A nanobody against a VOC domain-containing protein

The surface this nanobody covers on its target, a VOC domain-containing protein, runs from a helix through a loop into a strand. It mixes charged and hydrophobic side chains with exposed backbone. Every structure and binding outcome here comes from computation, and none has been measured.

Target sequence: MRNEGETPVFRYAHTNIVARDSERLIRFYKEVFHCKSIGETRDLRGPWLDELTGLSGAHITGEHLCLPGYGDDHPTLEIFSYDDMAERGERRVNSCGLAHLAFEVDDVEETLDRVLKAGGCQVGRVVAAEYPGRRAVFVYAGDPEGNIIELQSWRKTDTK

Starting nanobody: EVQLVESGGGLVQPGGSLRLSCAASGFPFGGSLMSWVRQAPGKGLEWVADIIHNGNAKYYVDSVKGRFTISRDNAKKSLYLQMNSLRAEDTAVYYCARGSKTKGDENYIKHRGQGTLVTVSS

Predicted structure:
């Protein structure tokens, strides 16, 4: 809690992915996006976790990953597996709920090649879009577990 | 390293059919978006069709809709184009390609095969 005279500081802490194979998925984000582990591998269980999750006998393993492009005080990508996971439905770009992660990259085509080599997929075409003073390149891709990733790159243009 | 080998072209009369095949190697075919493009005599490259990695979405240039069907077999690392109701304007060298861009951009095709010639003539 902050001292007197200040409003509470809010900050975005992390996004979580529940993975069937958190080790493989963590390697994917490290290899493709240069994410780095924060701290040790997590191995969580106990009555406190059951109370927190509303599950019986919850056991979580995984890691937090630093996201690229930020300093030490930044939100993380949290990738966990549960021993007993609920069945997931097919995820499409237009499925309701948390839809995709987006990464700004230097070169969408090169990054897409890394996604594919690491076991991901290409969901849509590579497209370019014109905006005032800038141009973007986009693609929707998937990680090895079918979570949707948007890749984007930007360059300035002469639009004056 | 990346190899795409097209086959199945030939001479056919208007209204006829051909099935093009493409054998792929040297890249993650099963995760890739794959395309057919063509080049008519004296013309630039024209995008024809796309298929996403799992085959659940397919896209076609308007001039071939209803006549051409793109498909894939990921186990065989193969891409196909079934061409029905062929017309003289379909005469072109057909190429299998990866990473095709959408309309309005210069076609960025670094990985394509040697092509297979389709001639539609009386």
């Amino acid at each position: 809690m902050r001292n007197e005279g200040e409003t509470p500081v809010f900050r975005y802490a992390h996004t979580n992915i529940v993975a069937r194979d958190s080790e493989r998925l963590i390697r994917f984000y490290k290899e493709v996006f240069h994410c780095k582990s924060i701290g040790e591998t997590r191995d969580l269980r106990g009555p406190w976790l059951d109370e927190l999750t509303g599950l019986s006998g919850a056991h979580i393993t995984g890691e937090h990953l630093c996201l690229p492009g930020y300093g030490d005080d930044h939100p993380t990508l949290e990738i966990f597996s549960y021993d007993d996971m609920a069945e997931r439905g097919e995820r499409r770009v237009n499925s309701c709920g948390l839809a995709h992660l987006a990464f700004e990259v230097d070169d969408v085509e090169e990054t897409l090649d890394r996604v594919l080599k690491a076991g991901g997929c290409q969901v849509g075409r590579v497209v370019a879009a014109e905006y005032p003073g800038r141009r973007a390149v986009f693609v929707y891709a998937g990680d090895p577990e079918g979570n949707i990733i948007e890749l984007q790159s930007w360059r300035k243009t002469d639009t004056k | 390293e990346v190899q795409l080998v097209e086959s199945g072209g030939g001479l056919v009369q208007p209204g006829g059919s051909l099935r093009l095949s493409c054998a792929a190697s040297g890249f993650p075919f099963g995760g890739s978006l794959m395309s057919w493009v063509r080049q008519a005599p004296g013309k630039g490259l024209e995008w024809v069709a796309d298929i996403i990695h799992n085959g659940n979405a397919k896209y076609y240039v308007d001039s071939v809709k209803g006549r051409f069907t793109i498909s894939r077999d990921n186990a065989k690392k193969s891409l196909y184009l079934q061409m029905n109701s062929l017309r003289a304007e379909d005469t072109a060298v057909y190429y299998c390609a990866r990473g095709s861009k959408t309309k309005g951009d210069e076609n960025y095709i670094k990985h394509r095969g040697q092509g297979t010639l389709v001639t539609v003539s009386s």

At the start, the binder's W47 and Y59 lie against target R125, which forms a salt bridge with binder D50. The binder's G31 and T102 make backbone hydrogen bonds with target Q122 and V126, respectively. Each trial mutates the best nanobody so far, called the template, and is compared with it.

What does S100L do in CDR3, where the serine only grazes target R125 and V126? It is predicted to be helpful and enters the template. The leucine rests against E109 and L112 of the target, and binder G99 gains a backbone hydrogen bond to target Q122. The larger side chain probably buries surface that serine cannot reach.

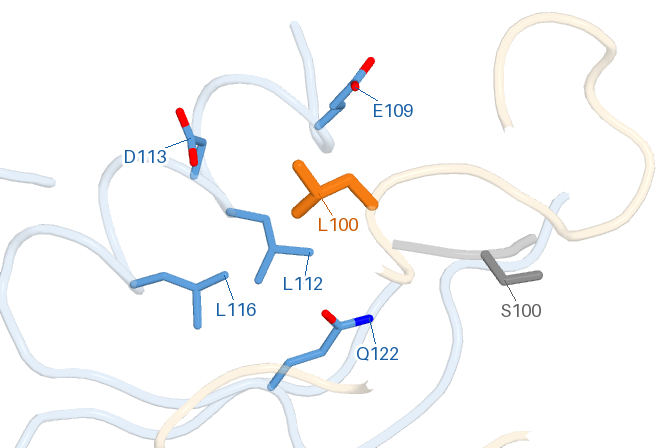
S100L is shown with the old side chain in gray, laid onto the new pose, the new one in orange, and target E109, L112, D113, L116 and Q122 in blue. Throughout, dashed lines are the polar contacts of just the one model drawn; a bond that most other predictions lack is treated as absent in the text.

What about K103S, which removes a CDR3 lysine lying near the like charge of target R125? The mutation is expected to hurt, so the lysine stays. Serine makes no lasting contact, and the contacts do not explain the loss.

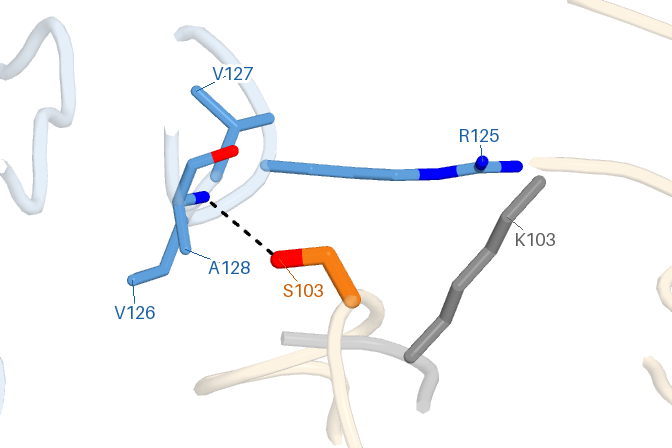
K103S beside target R125, V126, V127 and A128.

How do K101L and N107I fare together in CDR3? K101 forms a salt bridge with target E109, while N107 has no stable partner. The pair is expected to help, and both are carried forward. L101 meets target V126, and I107 brushes R125. Binder T102 gains hydrogen bonds to target R125 and the A128 backbone, and binder K103 reaches A128, though G99 loses its bond. CDR3 seems to fit the strand better, but neither mutation can be credited alone.

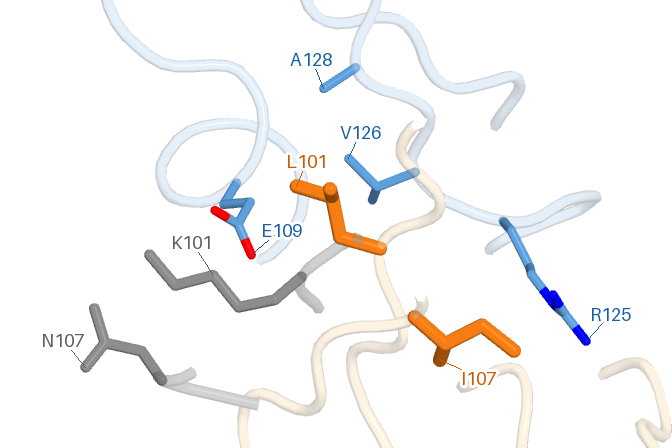
K101L and N107I with target E109, R125, V126 and A128.

In CDR1, L33 lies over target Q122 and G124. What follows from L33Y? It is predicted to be harmless but no improvement, and the template stands. Tyrosine also reaches target V123 and R125, so wider contact need not mean a better design.

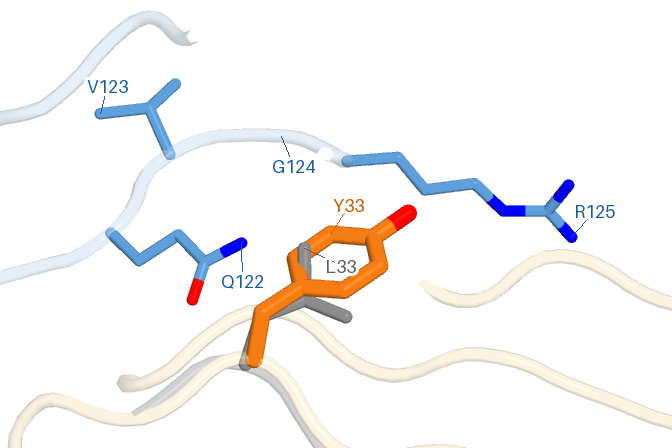
L33Y at the target loop from Q122 to R125.

And if L33F replaces that leucine while T102S replaces the threonine bonded to target R125, V126 and A128? The predicted effect is neutral, and neither is kept. Phenylalanine covers the same residues as tyrosine. Serine preserves the threonine's bonds, plausibly because it offers the same backbone and a hydroxyl.

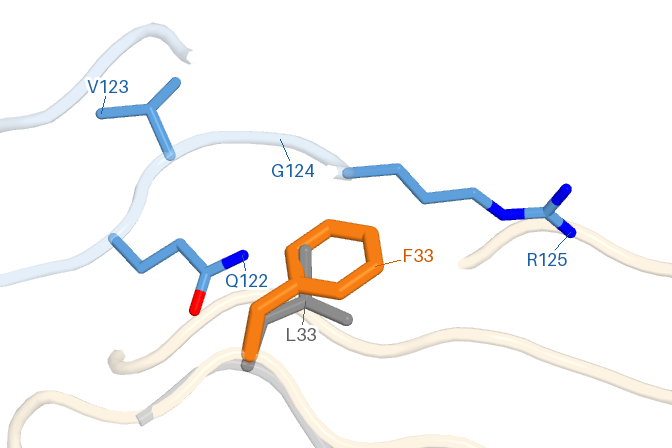
L33F with target Q122, V123, G124 and R125.

What happens when I52Q accompanies K103S? I52, in CDR2, skims target V123. K103 now contacts target A128 and forms a salt bridge with E130, close to the positive R135. This combination is predicted to be helpful and becomes the template. Q52 hydrogen bonds to the V123 backbone, while S103 hardly reaches A128. The new bond is a plausible cause, but the earlier K103S trial uses a different template and cannot settle the credit.

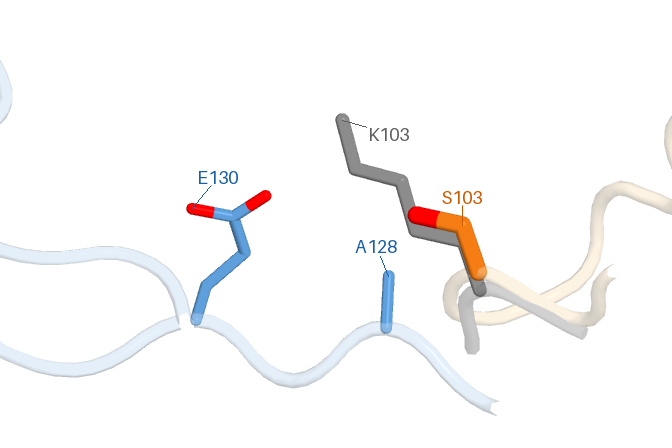
K103S near target A128 and E130.

Where do L33N and D50W lead, replacing the leucine over target Q122 and G124 and the CDR2 aspartate paired with R125? They are predicted to be very harmful and are dropped. The binder has no reliable modelled placement, so its contacts cannot be read. Trading a salt bridge for a bulky ring may contribute, as may losing the leucine.

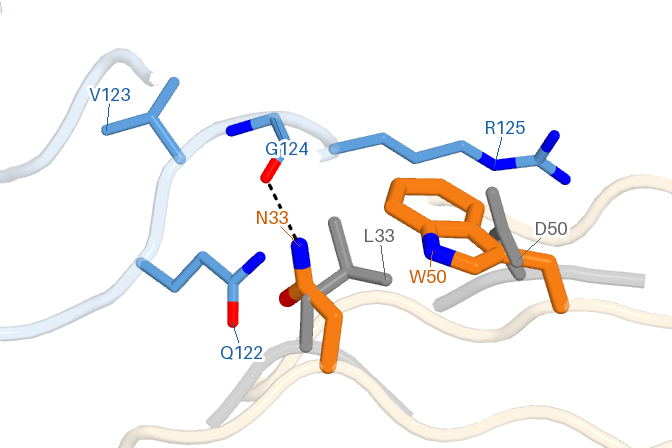
L33N and D50W with target Q122 through R125.

How does L33W alone fare over target Q122 and G124? It is expected to hurt, and leucine remains. Tryptophan touches the same residues as the other aromatics, but binder T102 now leans on target R125 without a hydrogen bond. Perhaps the site accommodates a single ring more easily than a fused pair.

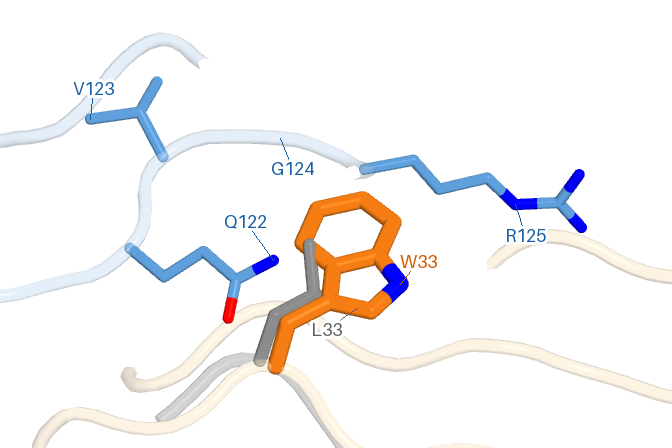
L33W against target Q122 through R125.

What of G31N with I107Y? G31, in CDR1, bonds backbone to backbone with target Q122, and I107 grazes R125. The prediction is that they are harmful, so the template is unchanged. N31 keeps that bond and adds others to the backbone of target L116 and G120, while Y107 stays peripheral. These contacts do not explain the result, though glycine's conformational freedom may matter.

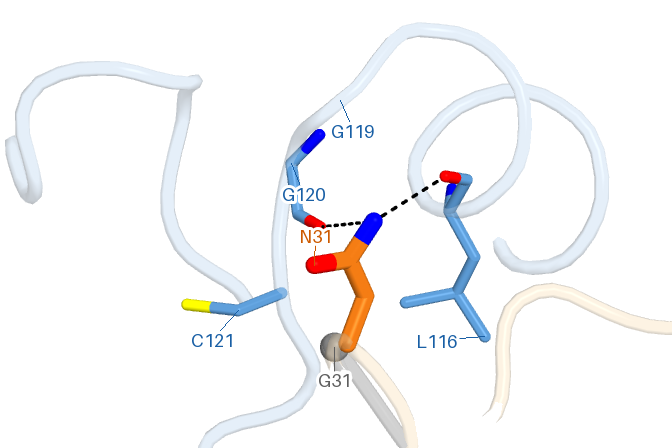
G31N with target L116, G119, G120 and C121.

P28 in CDR1 sits against target L116 and K117, and T102 bonds to R125 and the strand. What do P28D and T102Y do? They are expected to hurt badly and are set aside. D28 only skirts target L116, G119 and G120. Y102 keeps the backbone bonds but touches R125 without hydrogen bonding, and binder L100 loses the contact it has with R125 in the template. Disruption at either site could be responsible.

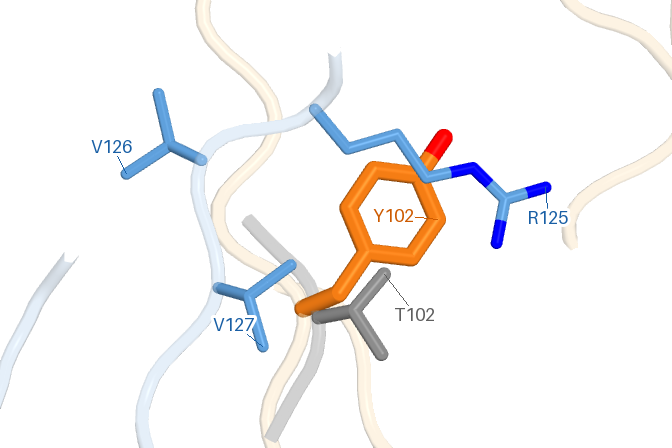
T102Y beside target R125, V126 and V127.

What if P28Q replaces that proline while L101V shortens the leucine on target V126? This pair is predicted to be harmful and is not kept. Q28 holds target L116 but not K117, and V101 still meets V126. A looser hydrophobic fit at either position is a possible cause.

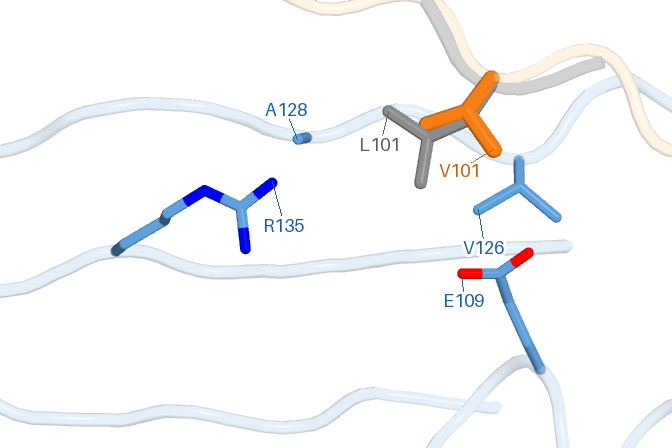
L101V with target E109, V126, A128 and R135.

How about L33V with L101V, trimming the leucines on the target's loop and on V126? Together they are expected to hurt, so both leucines stay. The valines keep the same partners, and V33 adds a backbone hydrogen bond to target Q122. Shorter, beta-branched side chains may fill these spaces less well.

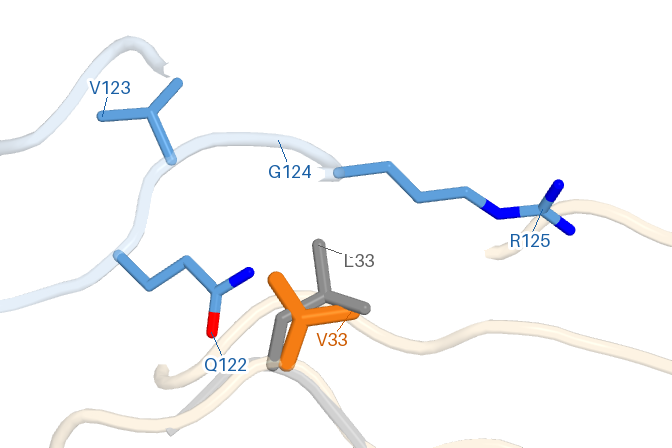
L33V at target Q122 through R125.

What comes of S32N and L100I, given that S32 in CDR1 brushes target L116 and L100 lies against R125? The predicted effect is harmful, and neither is adopted. N32 lightly touches L116 and Q122, I100 makes a backbone bond with V126, and binder N54 gains a hydrogen bond to target E90. Losing the leucine's contact with R125 may outweigh these additions, though S32N could share the cost.

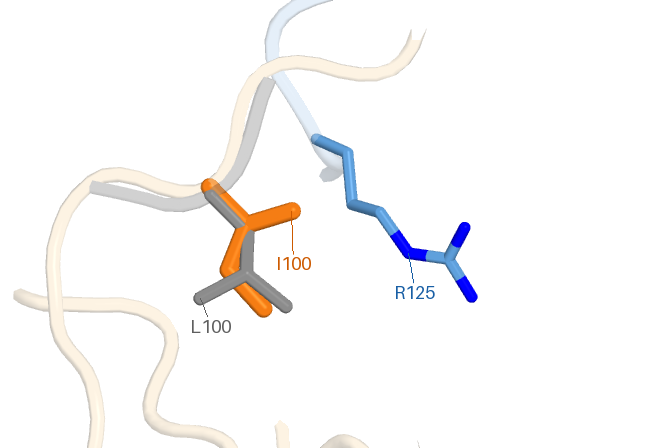
L100I beside target R125.

What does L101W do in place of the leucine on target V126? It is expected to hurt, leaving the template as it is. Tryptophan spans target V126 and A128, but binder T102's hydrogen bond to R125 gives way to simple contact. The large ring may nudge its neighbor out of position.

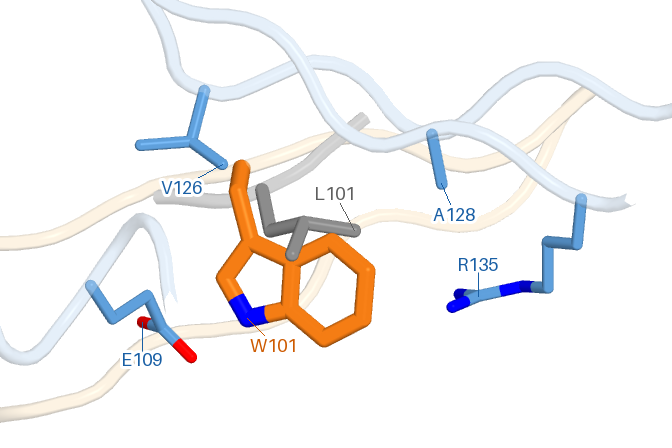
L101W with target E109, V126, A128 and R135.

In CDR2, H53 rests on target C121. How does H53M compare? It is predicted to be harmful, and histidine stays. Methionine still touches C121, yet binder T102 again loses its bond to target R125, which suggests an effect passed across the interface.

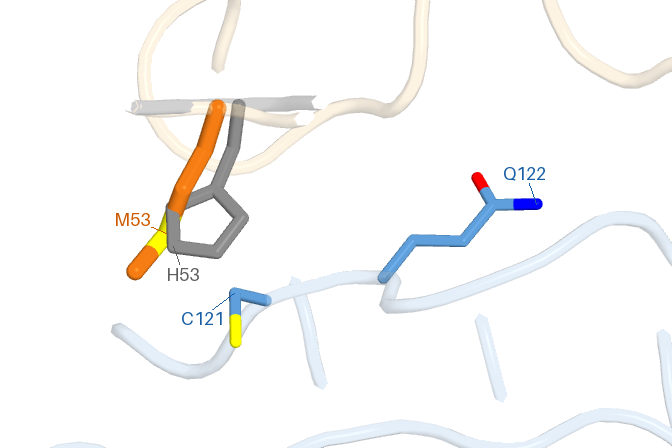
H53M near target C121 and Q122.

What about N56R in CDR2 with S103F, where the old residues scarcely reach target E90 and A128, respectively? They are predicted to be harmless, without benefit, and are not carried forward. R56 forms a salt bridge with E90, which also bonds to binder N54, and F103 covers target A128, A129, E130 and R135. Such contacts at the rim may only repay the cost of shedding water and fixing side chains in place.

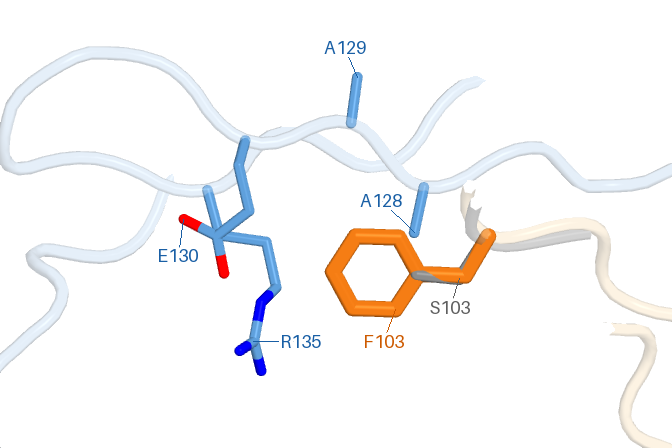
S103F with target A128, A129, E130 and R135.

D50 pairs with target R125, and N54 in CDR2 lies just within reach of E90. What follows from D50Y and N54D? They are expected to hurt greatly and are discarded. Y50 touches R125 without a salt bridge, and D54 has no stable partner. Binder W47 loses R125 and T102 loses its bond to it, although L33 and T102 now lean on that arginine and L101 meets target E109. The lost charge pairing is a likely cause, perhaps with repulsion between D54 and E90.

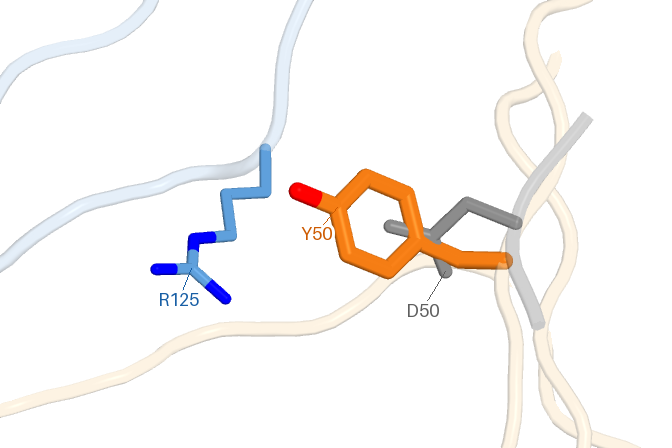
D50Y beside target R125.

How do L33Q and G104I fare, replacing the leucine over target Q122 and G124 and a CDR3 glycine that grazes A128? The pair is predicted to be very harmful, and the template stands. Q33 keeps the leucine's partners and hydrogen bonds to Q122 and the R125 backbone. Binder T102 gains packing against R125, while I104 finds no steady partner. Burying a polar group or stiffening CDR3 could explain the loss.

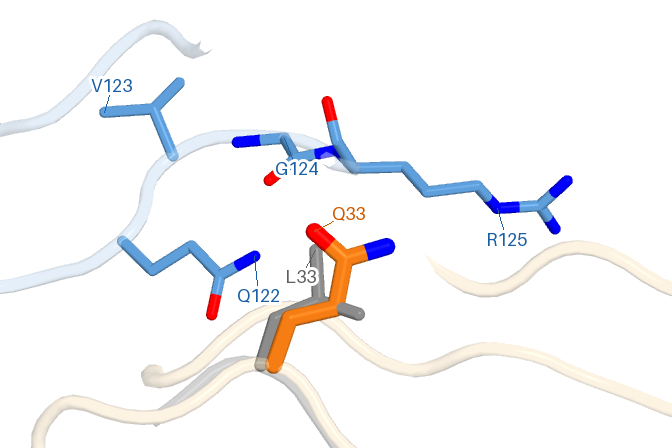
L33Q with target Q122 through R125.

The best design of the series carries I52Q, S100L, K101L, K103S and N107I. It is predicted to be far better than the start, with a confidently modelled interface.

Final nanobody: EVQLVESGGGLVQPGGSLRLSCAASGFPFGGSLMSWVRQAPGKGLEWVADIQHNGNAKYYVDSVKGRFTISRDNAKKSLYLQMNSLRAEDTAVYYCARGLLTSGDEIYIKHRGQGTLVTVSS

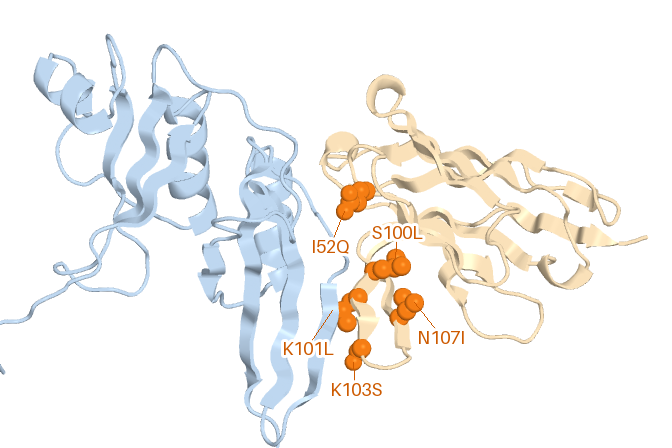
The whole final complex, with the target in pale blue, the binder in pale orange and side chains that differ from the start as orange spheres.

What, then, does this target want? The predictions favor surrounding target R125 with an acid at binder position 50, packing from W47 and L100, and a small hydroxyl side chain at 102. They also favor bonds to the target's backbone, from binder G31 to Q122, Q52 to V123, and T102 to V126 and A128. Around these, binder P28 covers target L116 and K117, H53 covers C121, and R98 and K110 form salt bridges with target D113. Leucine suits binder positions 33 and 101, with a single aromatic ring tolerated at 33.

The predictions disfavor tryptophan at 33 or 101 and methionine at 53. The largest predicted losses come from paired mutations that include an aromatic at 50 or 102 or an amide at 33, so these call for caution even though none is tested alone. Overall, the predictions favor preserving the arrangement around target R125 and the backbone bonds over simply adding contacts.